Nanobody design against a Pseudomonas response regulatory domain-containing protein

Target sequence: MKPRSLDIQRQILVLEDDPRQRELLTEILTEQGLNVVAVASSDDALAHMDTRGSDTKLVIADVNVPGMLDGLAFAQLAAASWPTVPFIIISGYIDQDLAILPRRAAFLPKPWGVDDLCQLVENLLPRR

Starting nanobody sequence: EVQLVESGGGLVQAGGSLRLSCVASGILVSELGLAWYRQPPGNERDWVATIYQRYIAYADSVKGRFTVSRDNAKNTLYLQMNSLEPEDTATYYCWDEKNKIWGQGTLVTVSS

In silico complex, binder last:
């Protein structure tokens, strides 16, 4: 069964520095028919958004990543420049950060399950 | 050694304005992700704004009223605060995103 053209155009940016977690997220999302671009640092994530931000339909960012910004600071800046892009923020401890999230954001606490990840993606990624 | 020193806080009436300064040493403000946070009395620190390169973001509660800027010649980050409300009363902190360094804070009190 060939992929649907809309799913090919539904690009997901994944910001995760752990190569095993990055590969796992990529595999899960690709099995859902999504086009995944995965980066290991906030600087690479910003560079991607500078060139492909209009094509990006969802960002999944681990808070604890290397670069000039952590993943939450990256998400805040990116959401200001691309306000229609939804975010999933992955973190171990997030109760205070909920008050400063971008408007279209959700937390996915660690440890996360595949079903919870996929549910958030469906909730944030529908055509609207 | 990286240091951030805030100044410009004080008492102001609701509807008034203040400009806060954050003077950096040991680093160049032009090269960093820098942020303003504030801590209302008896509460946790809240994010206010972040600037990095051409990107600037503001918390919804201050958008349109507060403006972040830099003066590279003075190595200083500014927070221009207009249309102040009593809810803006807090100690304001400058934060270096990379080096994880806070300034000492400057108190802003907005009276009704």
């Amino acid at each position: 069964m060939k992929p649907r053209s809309l799913d090919i155009q539904r690009q997901i940016l994944v910001l995760e520095d752990d190569p095993r977690q990055r590969e796992l997220l990529t595999e899960i999302l690709t099995e859902q028919g999504l086009n995944v671009v995965a980066v290991a640092s906030s600087d690479d994530a910003l560079a991607h958004m500078d060139t492909r931000g209009s094509d990006t339909k969802l960002v999944i960012a681990d808070v604890n990543v290397p670069g000039m910004l952590d993943g939450l600071a990256f998400a805040q800046l990116a959401a200001a420049s691309w306000p229609t892009v939804p975010f999933i923020i992955i973190s171990g401890y997030i109760d205070q950060d909920l008050a400063i999230l971008p408007r279209r954001a959700a937390f996915l606490p660690k440890p996360w399950g595949v079903d919870d990840l996929c549910q958030l993606v469906e909730n944030l990624l529908p055509r609207r | 050694e990286v240091q951030l020193v805030e100044s410009g806080g004080g008492l102001v009436q609701a509807g008034g304005s203040l400009r806060l300064s954050c003077v950096a040493s040991g680093i160049l403000v032009s090269e960093l992700g820098l942020a303003w946070y504030r801590q209302p009395p008896g509460n946790e620190r809240d994010w206010v704004a972040t600037i990095y390169q051409r990107y600037i973001a503001y918390a919804d509660s201050v958008k349109g009223r507060f403006t972040v800027s830099r003066d590279n010649a003075k190595n200083t980050l500014y927070l221009q605060m207009n249309s102040l409300e009593p809810e803006d009363t807090a100690t304001y902190y400058c934060w270096d995103e990379k080096n994880k360094i806070w300034g000492q804070g400057t108190l802003v009190t907005v009276s009704s």

The site combined helical target residues, including Asp43, Leu46, Asp50, Ala73, Gln76 and Leu77, with loop residues such as Met68, Leu69, Asp70, Trp82 and Ile100. It thus offered a hydrophobic surface accompanied by acidic side chains. The starting nanobody met it mainly through CDR2, with further contacts from CDR3 and the framework. Residues are numbered sequentially along each chain, not by an antibody scheme.

All structures and effects described here were computed, and none was checked by experiment. Each round made one mutation in the incumbent, the best design up to that point.

Round 1. A57P, in CDR2, was predicted to weaken binding sharply. The binder's Ala57 had rested against target Leu77, and the proline variant could not be placed on the target with confidence. Proline restricts the backbone and removes its amide hydrogen, so it may have distorted this part of the contact surface. The starting design remained the incumbent.

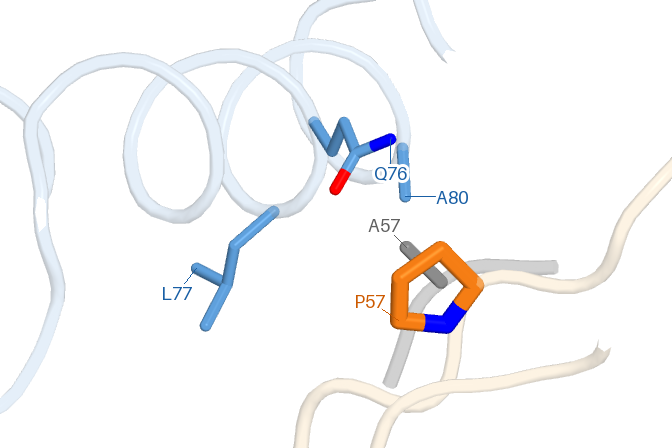
A57P beside target Gln76, Leu77 and Ala80, with the old side chain in gray, the new one in orange and the target's residues in blue. These views use one predicted model apiece and draw its polar contacts as dashes; the description keeps to bonds found in a majority of the models.

Round 2. Y55E, also in CDR2, brought a large predicted loss of binding and was discarded. The binder's Tyr55 had packed against target Leu46, Leu77 and Trp82 and hydrogen-bonded to Asp50. No reliable pose emerged with glutamate, which probably suffered both from lacking a ring to cover the hydrophobic residues and from bringing a negative charge toward Asp50.

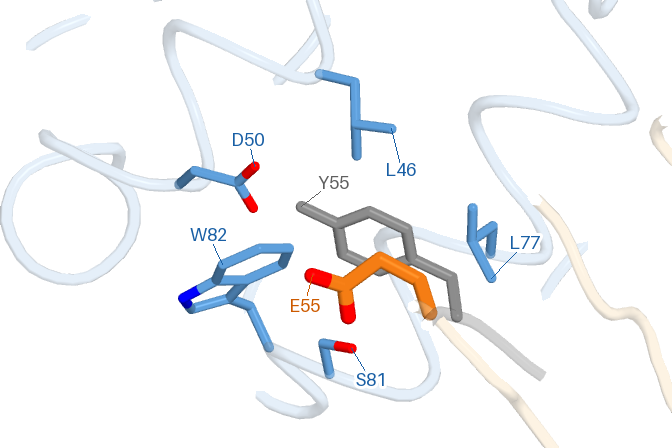
Y55E with target Leu46, Asp50, Leu77 and Trp82.

Round 3. Y52T was predicted to weaken binding greatly and was not kept. In CDR2, the binder's Tyr52 had donated a hydrogen bond to target Asp43 while lying against Leu46, Met68 and Leu69. The threonine variant had no dependable pose. Threonine retains a hydroxyl, but is presumably too short to span the same residues.

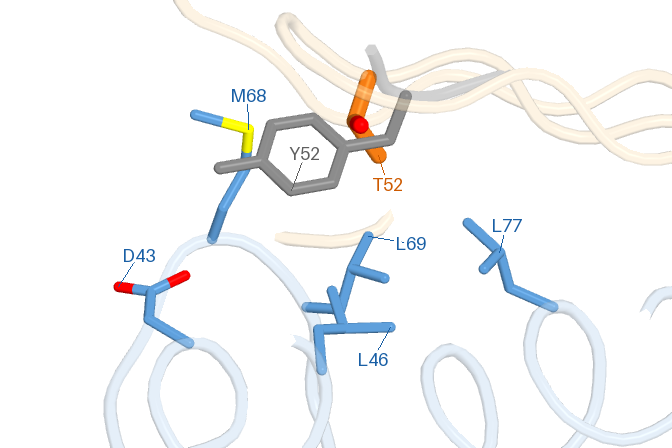
Y52T with target Asp43, Leu46, Met68 and Leu69.

Round 4. With Y52V, predicted binding again fell steeply, and the incumbent stood. The variant's position on the target was uncertain. Valine is hydrophobic, but it offers much less surface than tyrosine to target Leu46, Met68 and Leu69, and has no donor for Asp43.

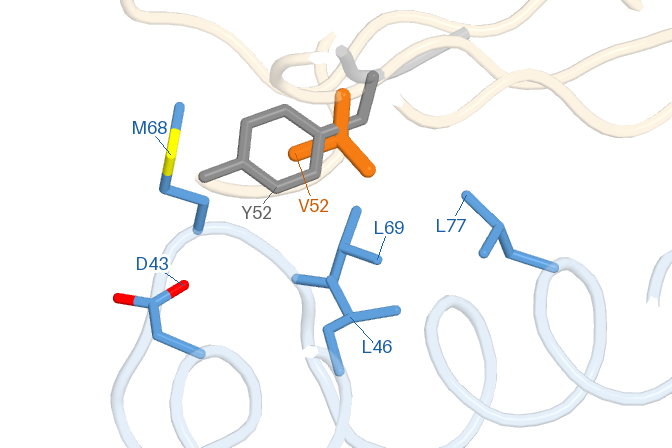
Y52V near target Asp43, Leu46, Met68 and Leu69.

Round 5. Y52L was likewise predicted to weaken binding severely and was dropped. No trustworthy complex replaced the one built around the binder's Tyr52. Leucine reaches farther than valine, so the result suggested that a little more aliphatic bulk could not substitute for a flat ring tipped with a hydroxyl.

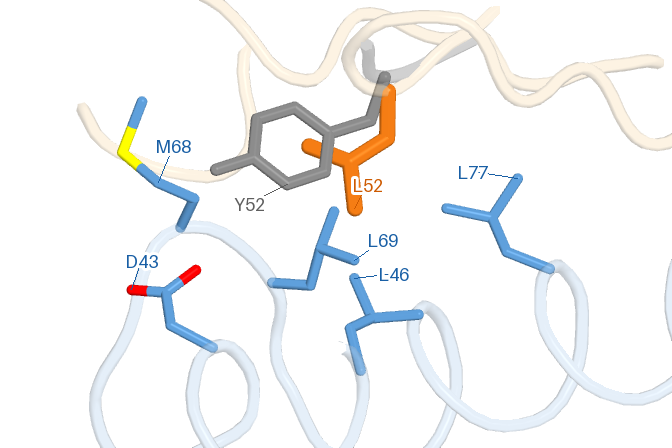
Y52L laid onto the earlier design's pose, with target Asp43, Leu46, Met68 and Leu69.

Round 6. Y52W produced a large predicted drop in binding, so tyrosine stayed. This variant also lacked a convincing pose. Tryptophan is aromatic and can donate a hydrogen bond, but it is wider and its donor points elsewhere. The space between target Asp43 and the hydrophobic residues appeared to need a particular shape as well as a ring.

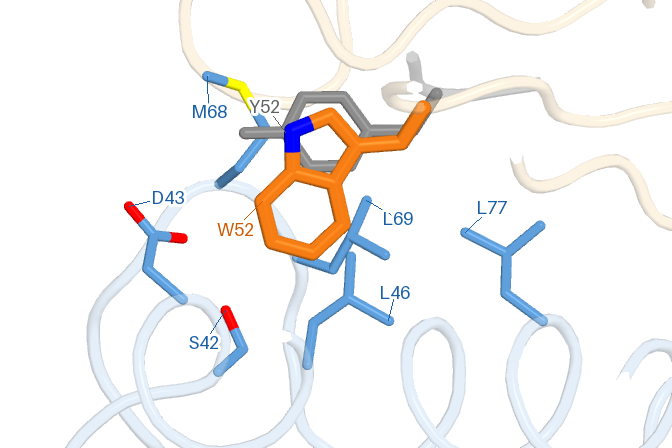
Y52W among target Ser42, Asp43, Leu46, Met68, Leu69 and Leu77.

Round 7. I56V, in CDR2, left predicted binding essentially unchanged and was not adopted. Isoleucine and valine at this binder position both only grazed target Leu77 and Ala80. Removing one carbon from so peripheral a side chain apparently mattered little.

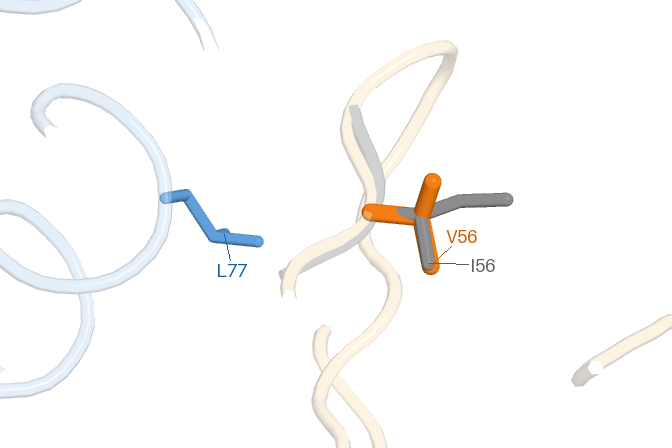
I56V next to target Leu77.

Round 8. R54K was predicted to strengthen binding, and the variant became the incumbent. The binder's Arg54, in CDR2, had formed a salt bridge with target Asp50, and Lys54 formed one too. The contacts therefore did not explain the gain, although the more compact charged group of lysine may have fitted more easily.

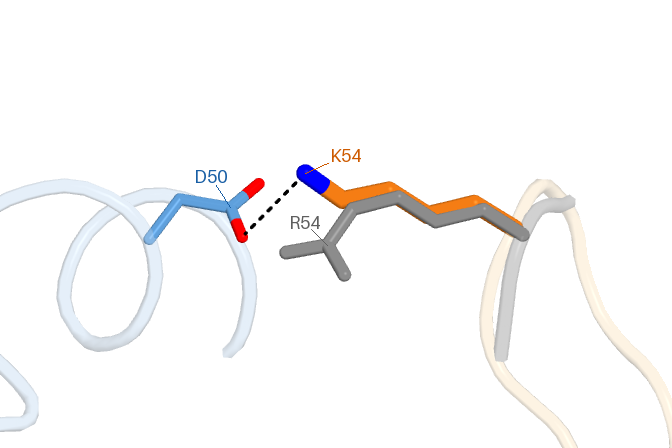
R54K with target Asp50.

Round 9. T50M improved predicted binding and was carried forward alongside R54K. In CDR2, the binder's Thr50 had packed against target Leu77, whereas Met50 reached both Leu77 and Ala73. Binder Tyr55 also gained packing against target Asp50. The longer, flexible, nonpolar side chain probably covered hydrophobic helix surface that threonine had left open.

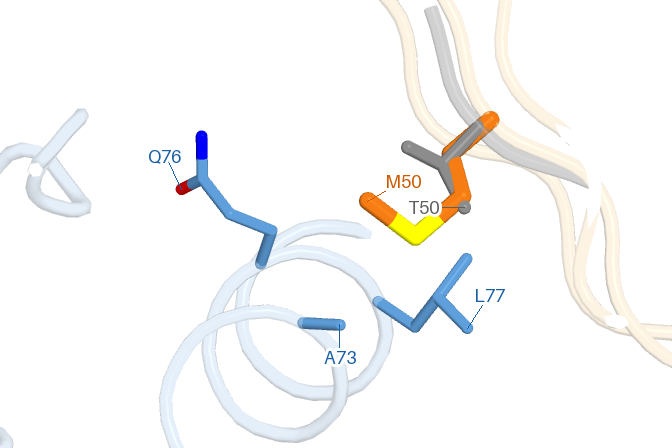
T50M against target Ala73, Gln76 and Leu77.

Round 10. Q53G, in CDR2, was predicted to weaken binding substantially and was rejected. The binder's Gln53 had only brushed target Asp43. Glycine made no lasting contact, and binder Tyr55 lost its packing against target Asp50. These small changes hardly accounted for so large an effect, and glycine may have loosened the loop that presented Tyr52, Lys54 and Tyr55.

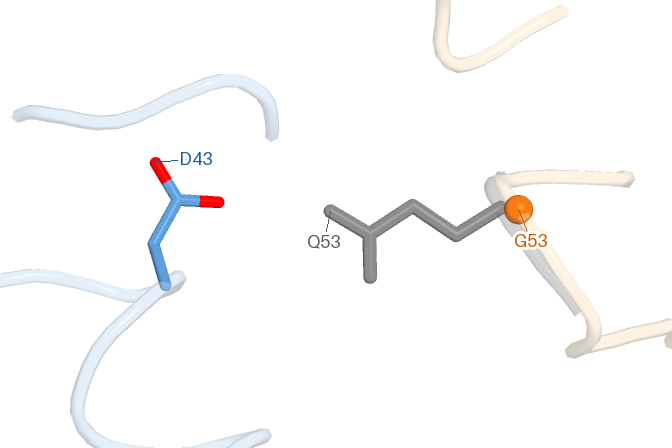
Q53G beside target Asp43.

Round 11. Y52L, now combined with R54K and T50M, was again predicted to weaken binding heavily and was set aside. In this incumbent, the binder's Tyr52 hydrogen-bonded to target Asp43 and packed against Asp43, Leu46, Met68, Leu69 and Leu77. Leucine gave no credible pose, so the neighbouring improvements had not made the tyrosine dispensable.

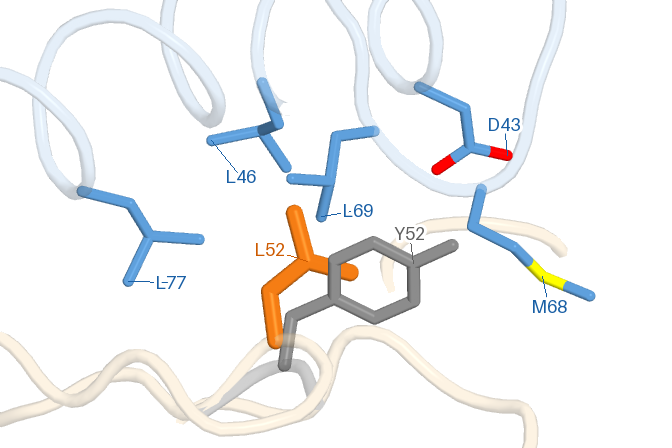
Y52L placed on the earlier design's pose, with target Asp43, Leu46, Met68, Leu69 and Leu77.

Round 12. For Y52I, the prediction was much weaker binding, and the incumbent was retained. The variant could not be positioned reliably. Like the other aliphatic replacements, isoleucine probably could neither fill the ring's place against target Leu46, Met68 and Leu69 nor satisfy Asp43.

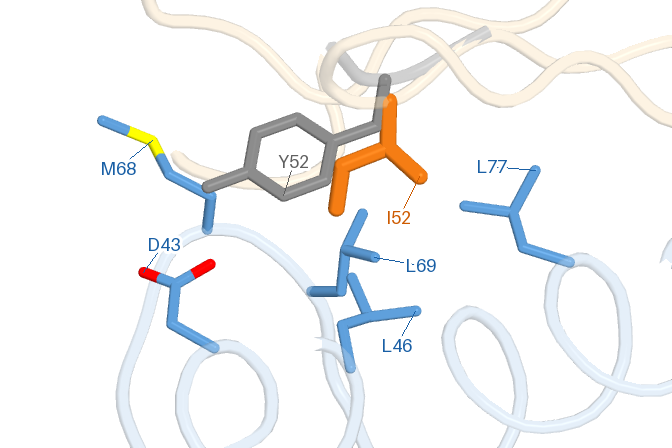
Y52I overlaid on the earlier design's pose, with target Asp43, Leu46, Met68 and Leu69.

Round 13. K100A, in CDR3, was predicted to weaken binding considerably and was not taken up. The binder's Lys100 had formed a salt bridge with target Asp70, while alanine had no persistent contact. Binder Tyr55 also stopped packing against target Asp50. Binder Glu97 was no longer close to the like charge of Asp70, but any relief from this seemed to be outweighed by the lost ion pair.

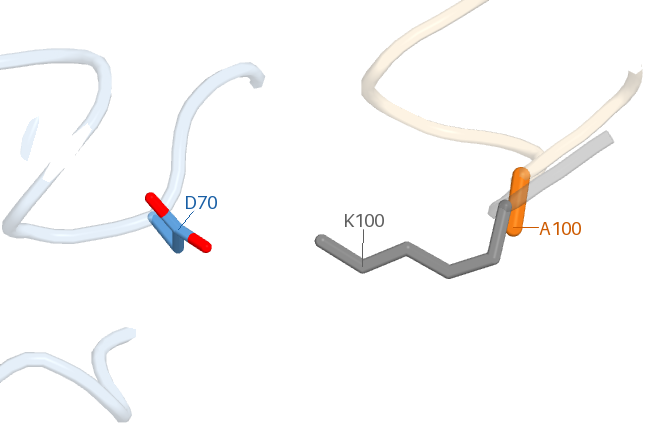
K100A with target Asp70.

Round 14. Y55F made no appreciable difference to predicted binding, and the incumbent kept its tyrosine. The binder's Phe55 lost the hydrogen bond to target Asp50 but still packed against Leu46, Asp50 and Leu77, and also met Trp82. Binder Glu97 again ceased to lie near target Asp70. Taken with Y55E, this suggested that the ring mattered more than the hydroxyl here.

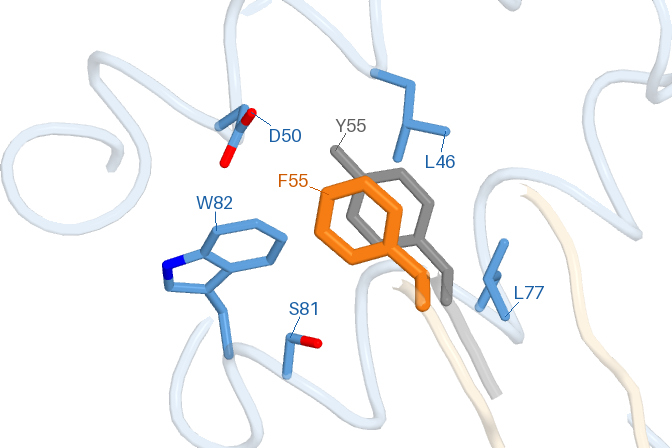
Y55F among target Leu46, Asp50, Leu77 and Trp82.

Round 15. K54Y was predicted to weaken binding, so lysine was kept. The salt bridge from the binder's Lys54 to target Asp50 disappeared, Tyr54 found no stable contact in its place, and binder Tyr55 lost its packing against Asp50. Since both arginine and lysine had paired with this aspartate, positive charge was probably what the position needed.

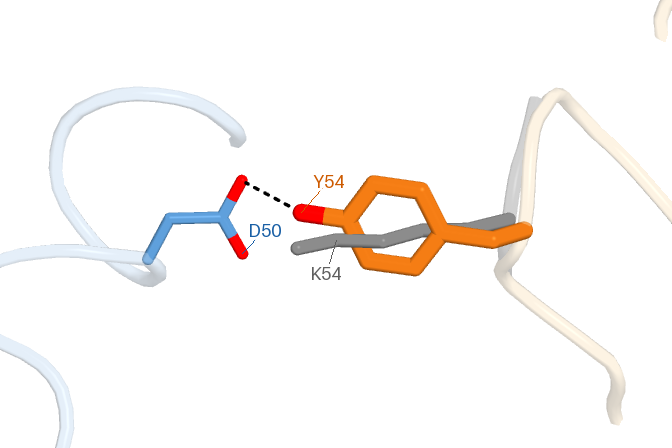
K54Y near target Asp50.

Round 16. K100I caused a large predicted loss of binding and was abandoned. The binder's Lys100 had paired with target Asp70, and with isoleucine no well-defined pose was found. Neither a small nor a bulky nonpolar residue had replaced lysine, which pointed to the charge, and the reach to deliver it, as the useful features.

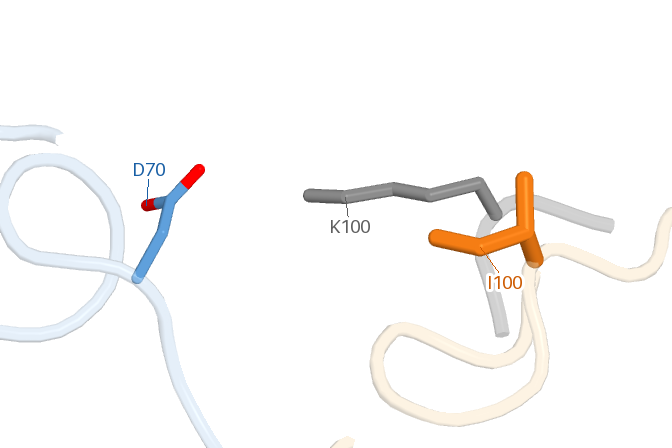
K100I beside target Asp70.

Round 17. E97L, in CDR3, was predicted to strengthen binding and joined R54K and T50M in the incumbent. The binder's Glu97 had packed against target Leu69 while holding a negative charge near Asp70. Leu97 made only glancing contact with Met68 and Leu69, so the gain more likely came from removing an acid than from new packing. That reading was tentative, because Y55F had also separated the two charges without a net benefit.

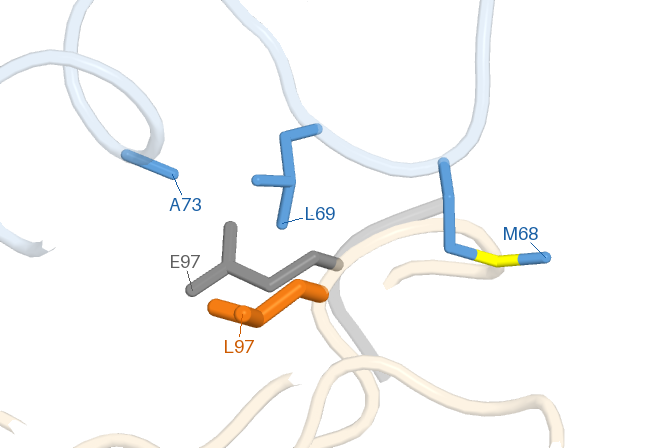
E97L with target Met68, Leu69 and Ala73.

Round 18. E31M, in CDR1, had a negligible effect on predicted binding and was not carried forward. Both glutamate and methionine at this binder position lay at the fringe of target Met68. The residue was probably too far from the interface for either its charge or its hydrophobicity to count.

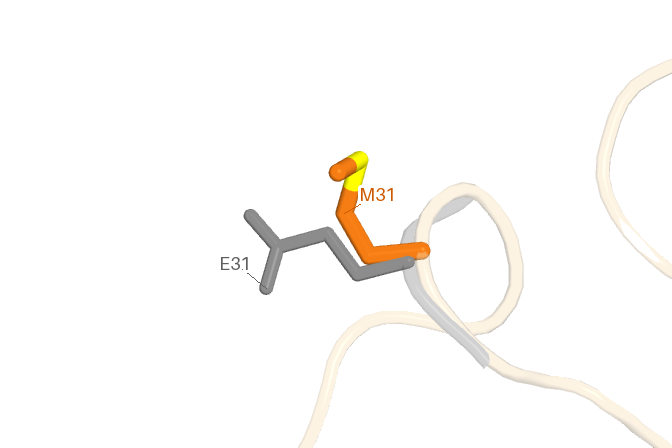
E31M, with no target residue close enough to be drawn.

Round 19. Y52L, this time with E97L present, was once more predicted to weaken binding drastically and was rejected. The binder's Tyr52 had still hydrogen-bonded to target Asp43 and packed against Leu46, Met68 and Leu69, and leucine again left the pose unresolved. The dependence on tyrosine had persisted through the changes in both CDR2 and CDR3.

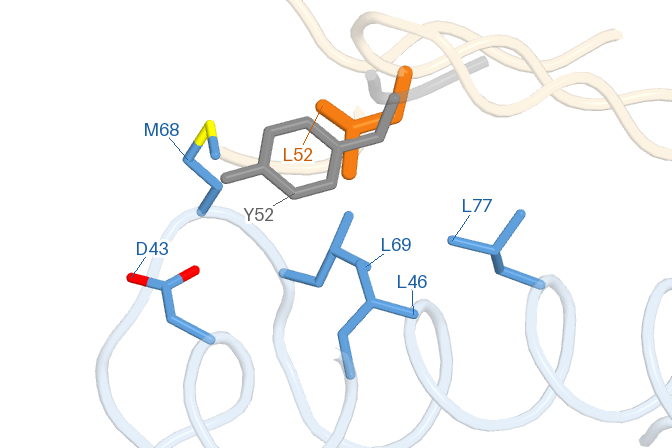
Y52L with target Asp43, Leu46, Met68 and Leu69.

The best design overall carried T50M, R54K and E97L. It was predicted to bind far better than the starting nanobody, although confidence in its modelled interface was only moderate.

Final nanobody sequence: EVQLVESGGGLVQAGGSLRLSCVASGILVSELGLAWYRQPPGNERDWVAMIYQKYIAYADSVKGRFTVSRDNAKNTLYLQMNSLEPEDTATYYCWDLKNKIWGQGTLVTVSS

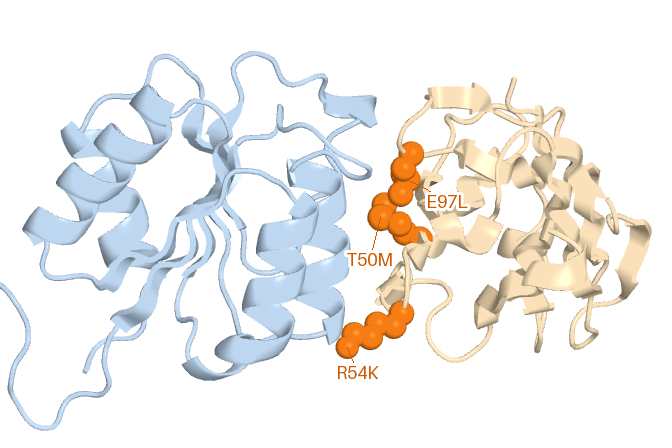
The whole final complex, with the target in pale blue, the binder in pale orange and the side chains that differ from the start as orange spheres.

For this target, the predictions favored a CDR2 built around two aromatic residues. Binder position 52 needed tyrosine, which joined a hydrogen bond to target Asp43 with packing against Leu46, Met68 and Leu69. Phenylalanine was not tried there, so the contributions of ring and hydroxyl were not separated. Position 55 accepted tyrosine or phenylalanine against target Leu46, Leu77 and Trp82. Methionine was preferred to threonine at binder position 50, where it finally covered target Ala73, Gln76 and Leu77.

Around that core, the predictions favored positive charges facing the target's acids, with binder Lys54 at Asp50 and binder Lys100 at Asp70, and leucine over glutamate at binder position 97. The binder's Ala57 also packed against target Gln76 and Leu77. Framework Trp47 met target Gln76 and Ile100, and CDR3 Lys98 met Met68, though neither binder residue was varied. The conservative change at binder position 56 and the removal of charge at position 31 offered little. The changes to avoid, on these predictions, were replacing Tyr52, putting an acid at position 55, removing the positive charge at 54 or 100, and introducing glycine at 53 or proline at 57.